The target is the small ribosomal subunit protein bS6 from an unclassified Candidatus Omnitrophota.

Target sequence: MKKYEGLFILKPNLSDEEYGKLTAAVVEVITKNGGKVDGKEEMGTKDLAYPIKKEKKGRYFLVYFTAEPQSITAIERLYKINESVLRAVIFIHEVPA

Starting minibinder: GPPVFEFDPNAKSEKEAYDKGWKQLRDWVEEEFGDSDDLEEELGNYKQIFEIMFRRYLRRLAQ

Folding the sequences together gives this model.
């Protein structure tokens, strides 16, 4: 298993209930594919360099997780089909020496 | 989606780590969006993501 961090740009202007369901769904994609969520961070709403799916802003959400490398493709595919996930980019989490 | 991304742990400088990392992501964007009218927009949005994550990577190294 490897450590990852996923940066998610989520649809802005959701109600608190809708946002809570969305972040729970983001986490569930990881856990249902055998991953373990190690931490989460709200980064707030930011202007996008260019609109994505007609949104000019995005709500940035960061997830630290541990997963098998072979599961990452399936995880990314599931985010791609979620209209409320504007972008998902996964980085290998580097630990300081 | 974009490739799973790794900062080079053997980079000799911040500039080298940045350049290698961004090249990896940029090359994928250029391949996926090639001659598309969306290329400039995709490059801009992915660069914004990269720079956020690069600053976080540097912060971790400083700890």
């Amino acid at each position: 298993m490897k450590k990852y961090e996923g940066l998610f740009i989520l649809k802005p202007n959701l109600s608190d209930e809708e946002y809570g369901k969305l972040t729970a769904a983001v986490v569930e994609v990881i856990t249902k594919n055998g991953g373990k969520v190690d931490g989460k961070e709200e980064m707030g709403t930011k202007d996008l360099a260019y609109p994505i799916k007609k949104e000019k802003k995005g709500r940035y959400f960061l997830v630290y997780f541990t997963a098998e490398p072979q599961s990452i493709t399936a995880i990314e595919r599931l985010y791609k089909i979620n209209e409320s996930v504007l972008r998902a980019v996964i980085f290998i989490h580097e630990v300081p020496a | 989606g974009p490739p799973v991304f790794e900062f080079d742990p053997n980079a000799k400088s911040e500039k080298e780590a940045y350049d290698k990392g961004w090249k990896q992501l940029r090359d994928w964007v250029e391949e996926e969006f090639g001659d598309s009218d969306d290329l400039e927009e995709e490059l801009g949005n992915y660069k914004q993501i990269f720079e956020i994550m690069f600053r976080r990577y540097l912060r971790r190294l400083a700890q």

Every structure and binding outcome here is a prediction from modeled target-binder complexes, not a measurement.

The starting design serves as the template, the design against which a mutant is compared. In p.Phe7Asp/p.Glu41His, the binder's loop residue Phe7 starts against target Phe91, and its Glu41, in helix 2, against target Tyr50. Computed binding holds steady. Asp7 only grazes target Glu94 and Val95, while His41 stays on Tyr50, so the Phe7 ring appears dispensable in this pairing.

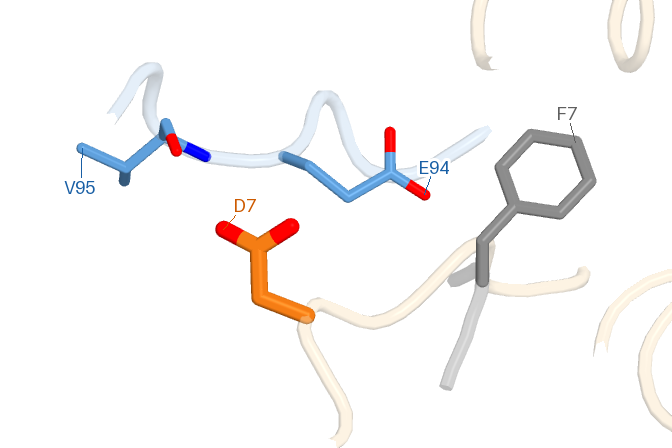
The p.Phe7Asp substitution near target Glu94 and Val95, with the old binder laid onto the new pose, the old side chain gray, the new one orange and target residues blue. The close-ups each come from a single predicted structure, whose polar contacts are dashed; some don't hold up in repeat predictions, and the text doesn't count them.

The substitution p.Phe33Tyr adds a hydroxyl to a binder loop residue with no consistent target contact. The prediction is essentially unchanged. Tyr33 just brushes target Arg87, probably too lightly to matter.

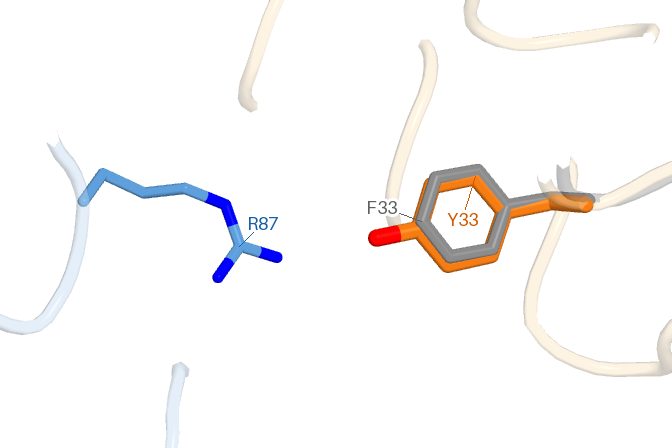
The p.Phe33Tyr substitution with target Arg87.

Two charged residues of binder helix 2 change in p.Glu42Lys/p.Arg60Trp. Glu42 forms a salt bridge with target Arg87; Arg60 forms one with target Glu5, rests on His93 and hydrogen-bonds to the Glu94 backbone. This mutant comes out behind in the prediction. Lys42 finds no stable partner, and Trp60 lies against target His93 and Val95. The added packing apparently cannot repay the lost salt bridges, though the cost cannot be divided between the substitutions.

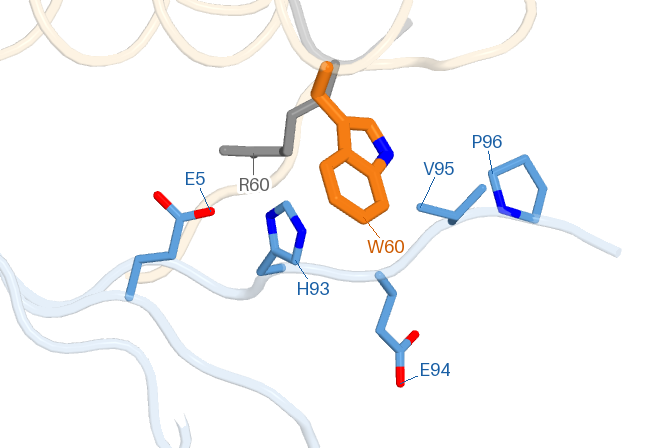
The p.Arg60Trp substitution with target Glu5, His93, Glu94 and Val95.

Next, p.Tyr46Gln replaces a helix 2 ring that lies against target Arg87 and Val89. The mutant scores level with the template. Gln46 only skims those residues, suggesting that close aromatic packing is not essential here.

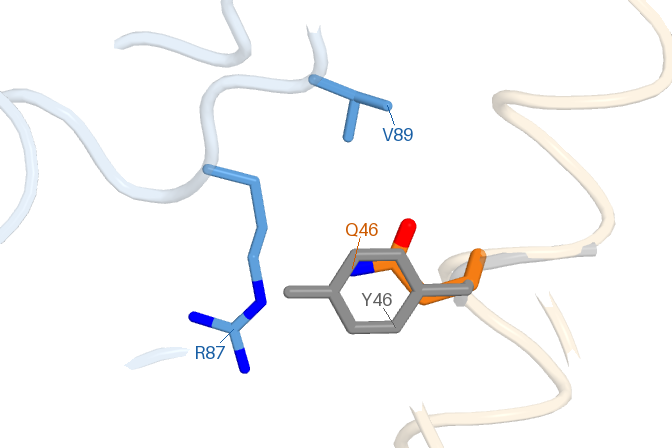
The p.Tyr46Gln substitution with target Arg87 and Val89.

In p.Glu40Gln/p.Gln48Leu, both sites belong to binder helix 2. Glu40 grazes target Tyr50, and Gln48 hydrogen-bonds to the backbone of target Asp47 and Ala49. Computed binding goes up, and this mutant becomes the template. Gln40 remains peripheral, while the binder's new Leu48 nestles against the target's Leu48 and Ala49, and binder Ile52 gains contact with target Leu7 and Met43. Burying nonpolar surface may be worth more than hydrogen bonds that water can also supply, but the gain belongs to the pair of substitutions.

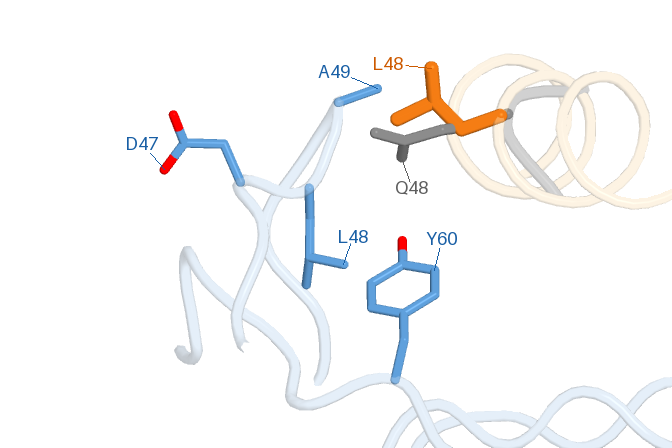
The p.Gln48Leu substitution with target Asp47, Leu48, Ala49 and Tyr60.

The mutant p.Val4Phe/p.Glu41Ile alters binder Val4, a loop residue seated among target Tyr4, Ile72, Ile90 and Ile92, along with Glu41 beside target Tyr50. The predicted effect is neutral. Phe4 and Ile41 keep the same partners, so these sites seem to accept greasier side chains without rewarding them.

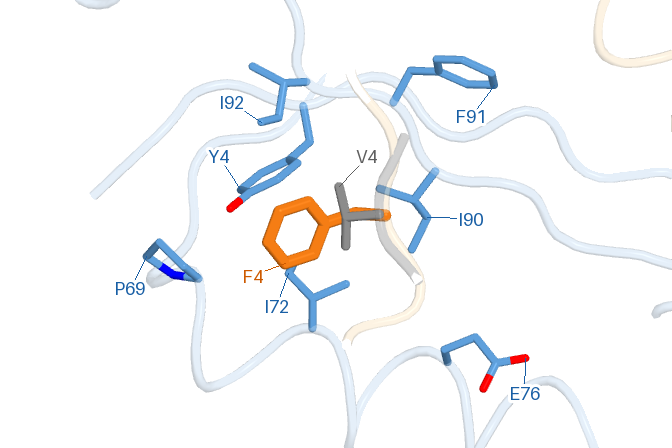
The p.Val4Phe substitution among target Tyr4, Ile72, Ile90 and Ile92.

With p.Pro3Lys, the change falls in the binder's N-terminal loop, where Pro3 makes glancing contact with target Glu76 and Ile90. The mutant is expected to be a stronger binder and takes over as the template. Lys3 touches those residues just as lightly, although binder Pro2 now reaches target Thr73. The contacts do not really explain the gain; a freer backbone or long-range attraction to Glu76 is possible, but no salt bridge appears.

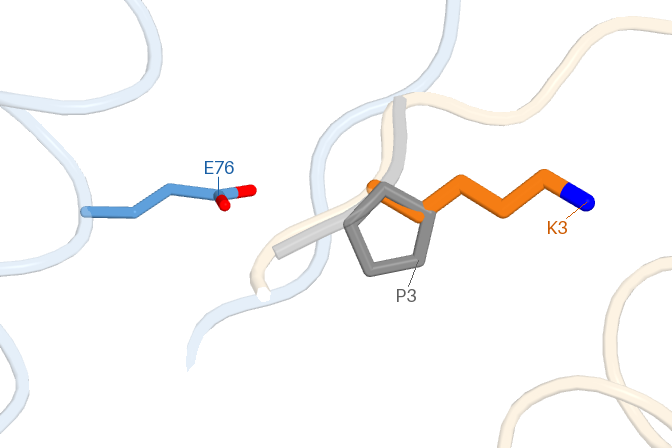
The p.Pro3Lys substitution with target Glu76.

In helix 2, p.Gln40Glu/p.Ile52Leu restores the original residue at the fringe of target Tyr50 and alters binder Ile52, which contacts target Leu7, Met43, Lys46 and Tyr60. Computed binding stays about the same. Glu40 remains marginal, and Leu52 keeps all those partners except Lys46. This hints that binder Leu48 matters more than Gln40, although the accompanying change at 52 prevents a clean test.

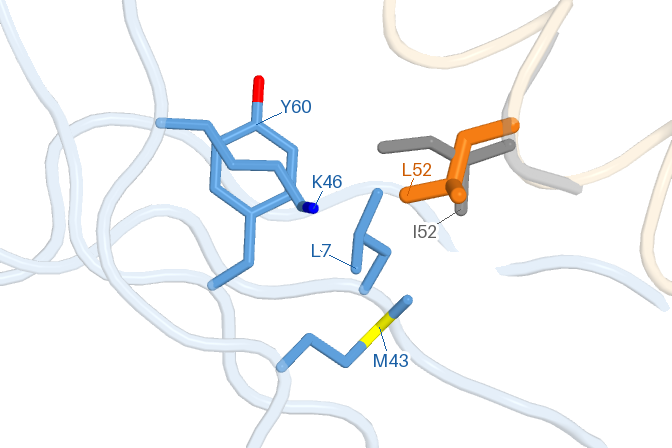
The p.Ile52Leu substitution with target Leu7, Met43, Lys46 and Tyr60.

The substitution p.Leu25Val shortens a residue in binder helix 1 that has no lasting contact with the target. The prediction hardly moves. Val25 grazes target Phe91 and binder Phe50 settles against it, while binder Ile52 and Arg60 shed some contacts, so the small shifts may cancel.

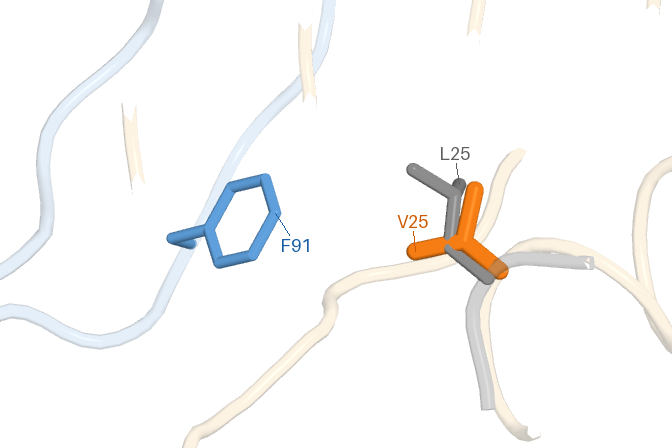
The p.Leu25Val substitution with target Phe91.

In p.Phe7Ala/p.Arg56Lys, the binder's Phe7 starts on target Phe91, while Arg56, in helix 2, forms a salt bridge with target Glu41, leans on Leu62 and hydrogen-bonds to Tyr64. The mutant scores far below the template. Ala7 loses touch with the target, and binder Val4 slips off target Ile72 and Ile90. Lys56 keeps the salt bridge and Leu62 contact and adds Met43, but loses the bond to Tyr64. Since Asp7 was tolerated earlier, suspicion falls on losing arginine's broad hydrogen-bonding head, though neither substitution is tested alone.

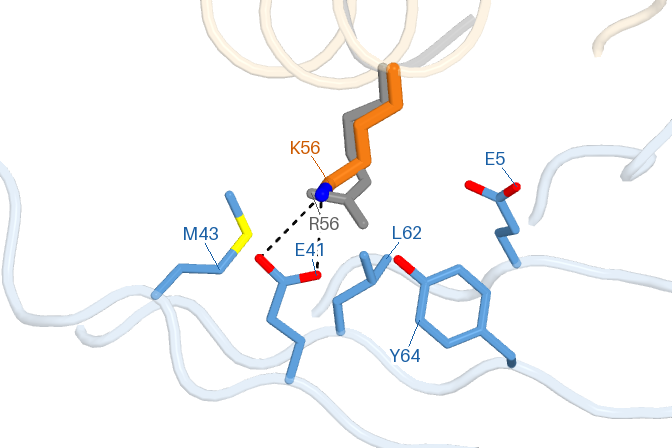
The p.Arg56Lys substitution with target Glu41, Met43, Leu62 and Tyr64.

The charge reversal p.Arg60Glu affects the binder arginine that engages target Glu5, His93 and the Glu94 backbone. The predicted effect is negative. Glu60 hydrogen-bonds to His93 but brings its negative charge close to Glu5. Both this and the earlier tryptophan mutant lack the Glu5 salt bridge and the backbone bond, which suggests that contact with His93 is not enough.

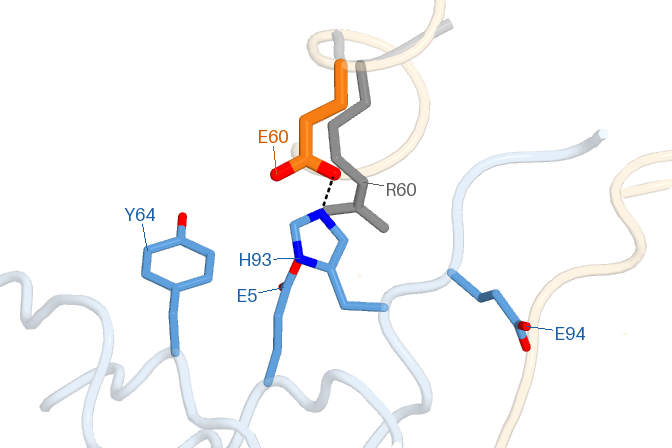
The p.Arg60Glu substitution with target Glu5, Tyr64, His93 and Glu94.

For p.Pro2Ala/p.Glu41Lys, the original binder residues are Pro2, in the loop against target Thr73 and Glu76, and Glu41, against target Tyr50. The mutant comes out even in the prediction. Ala2 contacts target Ile72 and Thr73, and Lys41 still lies on Tyr50. With histidine and isoleucine also accepted, binder position 41 seems indifferent to charge.

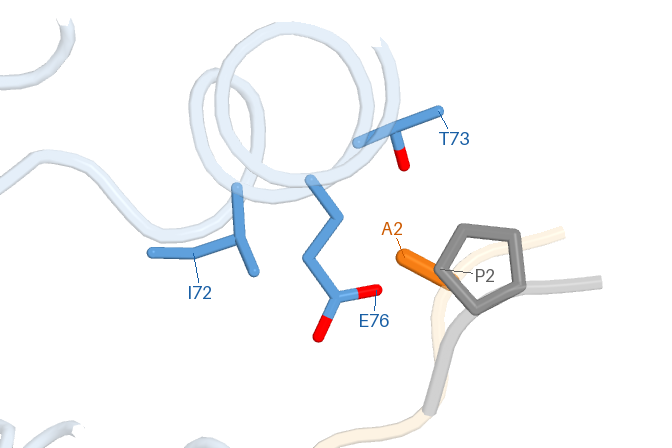
The p.Pro2Ala substitution with target Ile72, Thr73 and Glu76.

The substitution p.Met53Ile changes a helix 2 residue that spans target Glu5, Leu7, Leu62 and Phe91 on the β-sheet. Computed binding goes down. Ile53 retains Leu7 and Phe91 but misses Glu5 and Leu62. Both side chains are hydrophobic, so shape is the likely cause: short, β-branched isoleucine lacks methionine's flexible reach.

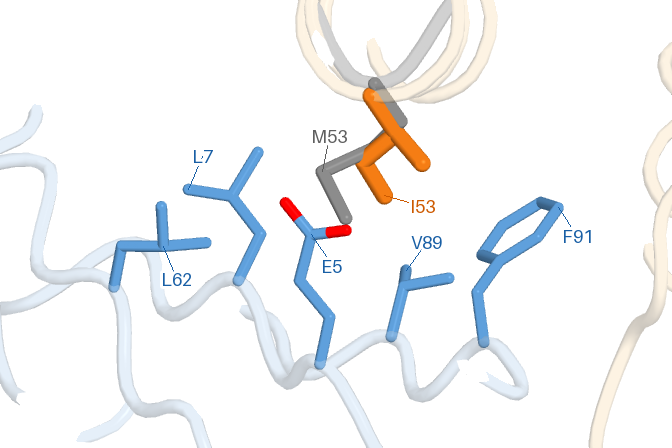
The p.Met53Ile substitution with target Glu5, Leu7, Leu62 and Phe91.

In p.Glu6Pro/p.Tyr46Ala, the binder's loop residue Glu6 starts against target Ile92, near the like-charged Glu94, and Tyr46 starts on target Arg87 and Val89. A much weaker binder is expected. Pro6 still touches Ile92, but neighboring binder Phe5 loses its backbone hydrogen bond to that residue, and Ala46 has no steady contact. Proline may distort the loop's pairing with the target strand, and alanine may leave a gap that glutamine did not; either could contribute.

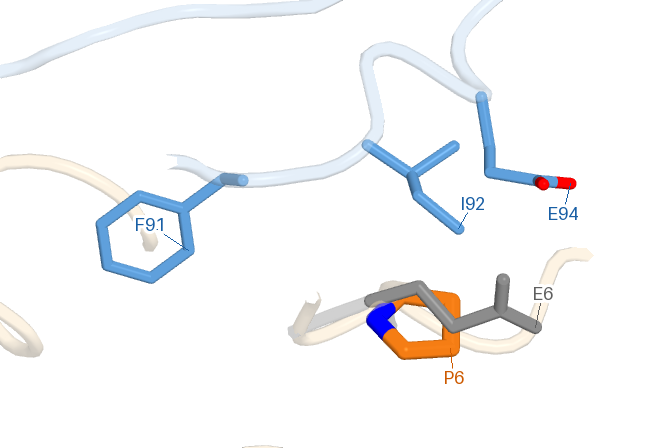
The p.Glu6Pro substitution with target Phe91, Ile92 and Glu94.

At the binder's N-terminus, p.Gly1Asn replaces a residue with no regular target partner. The mutant scores about the same as the template. Asn1 finds no partner either, probably because this tip remains in solvent.

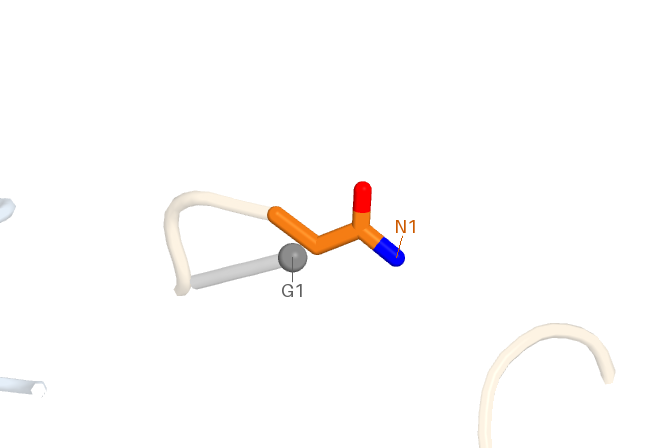
The p.Gly1Asn substitution, with no target residue near enough to draw.

Both sites in p.Gly44Trp/p.Tyr46Asp lie in binder helix 2, where Gly44 barely reaches target Ala49 and Tyr46 covers target Arg87 and Val89. Computed binding falls sharply. Trp44 lies against target Tyr50, and Asp46 forms a salt bridge with Arg87 but leaves Val89. The new contacts do not explain the fall. Crowding by tryptophan or a short, charged side chain beside a nonpolar patch could be responsible.

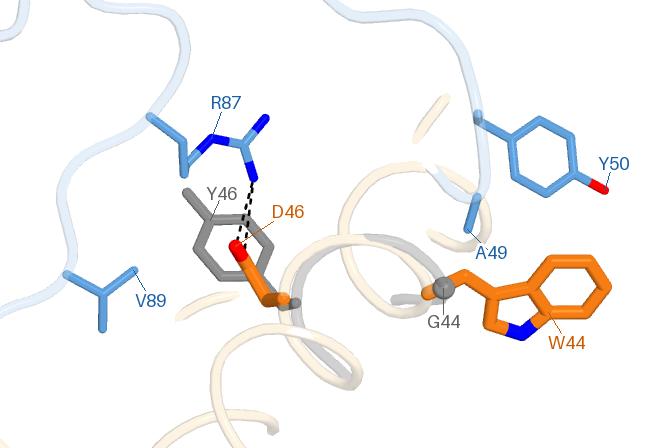
The p.Gly44Trp/p.Tyr46Asp substitutions with target Ala49, Tyr50, Arg87 and Val89.

The best design carries p.Pro3Lys/p.Glu40Gln/p.Gln48Leu. It comes out far ahead of the starting design in the prediction, and its interface is modeled with confidence.

Final sequence: GPKVFEFDPNAKSEKEAYDKGWKQLRDWVEEEFGDSDDLQEELGNYKLIFEIMFRRYLRRLAQ

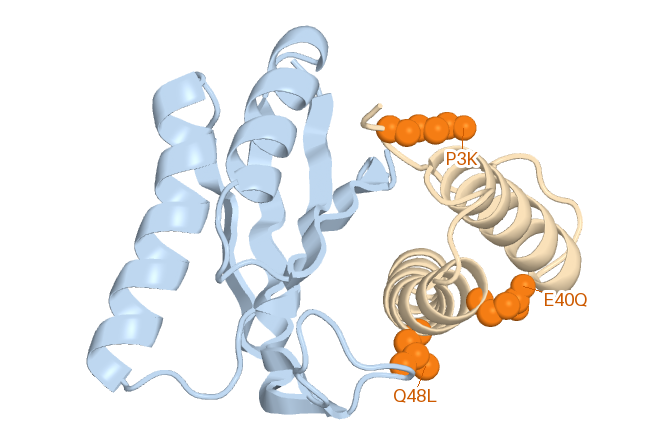
The whole final complex, with the target pale blue, the binder pale orange and side chains that differ from the start as orange spheres.

The predictions favor a binder that holds this target with both an extended loop and a helix. In the loop, binder Phe5 pairs backbone to backbone with target Ile90 and Ile92, beside a hydrophobic residue, valine or phenylalanine, at position 4. Lysine is preferred to proline at position 3. Along helix 2, binder Ile49, isoleucine or leucine at 52, and the long Met53 cover the sheet around target Leu7, while leucine at 48 meets the target's Leu48 and Ala49.

Around that nonpolar center, the favored binder keeps Arg56 for target Glu41 and Tyr64, Arg60 for target Glu5, Glu42 for target Arg87, and Asn45 for the backbone of target Ala49 and Tyr50. Binder position 46 accepts tyrosine or glutamine, and positions 1, 33 and 41 look permissive.

The clearest things to avoid are a negative charge at binder position 60 and the shorter, branched isoleucine at 53. On evidence from paired substitutions only, the predictions also caution against proline at 6, alanine at 7, lysine at 42 or 56, tryptophan at 44 or 60, and alanine or aspartate at 46.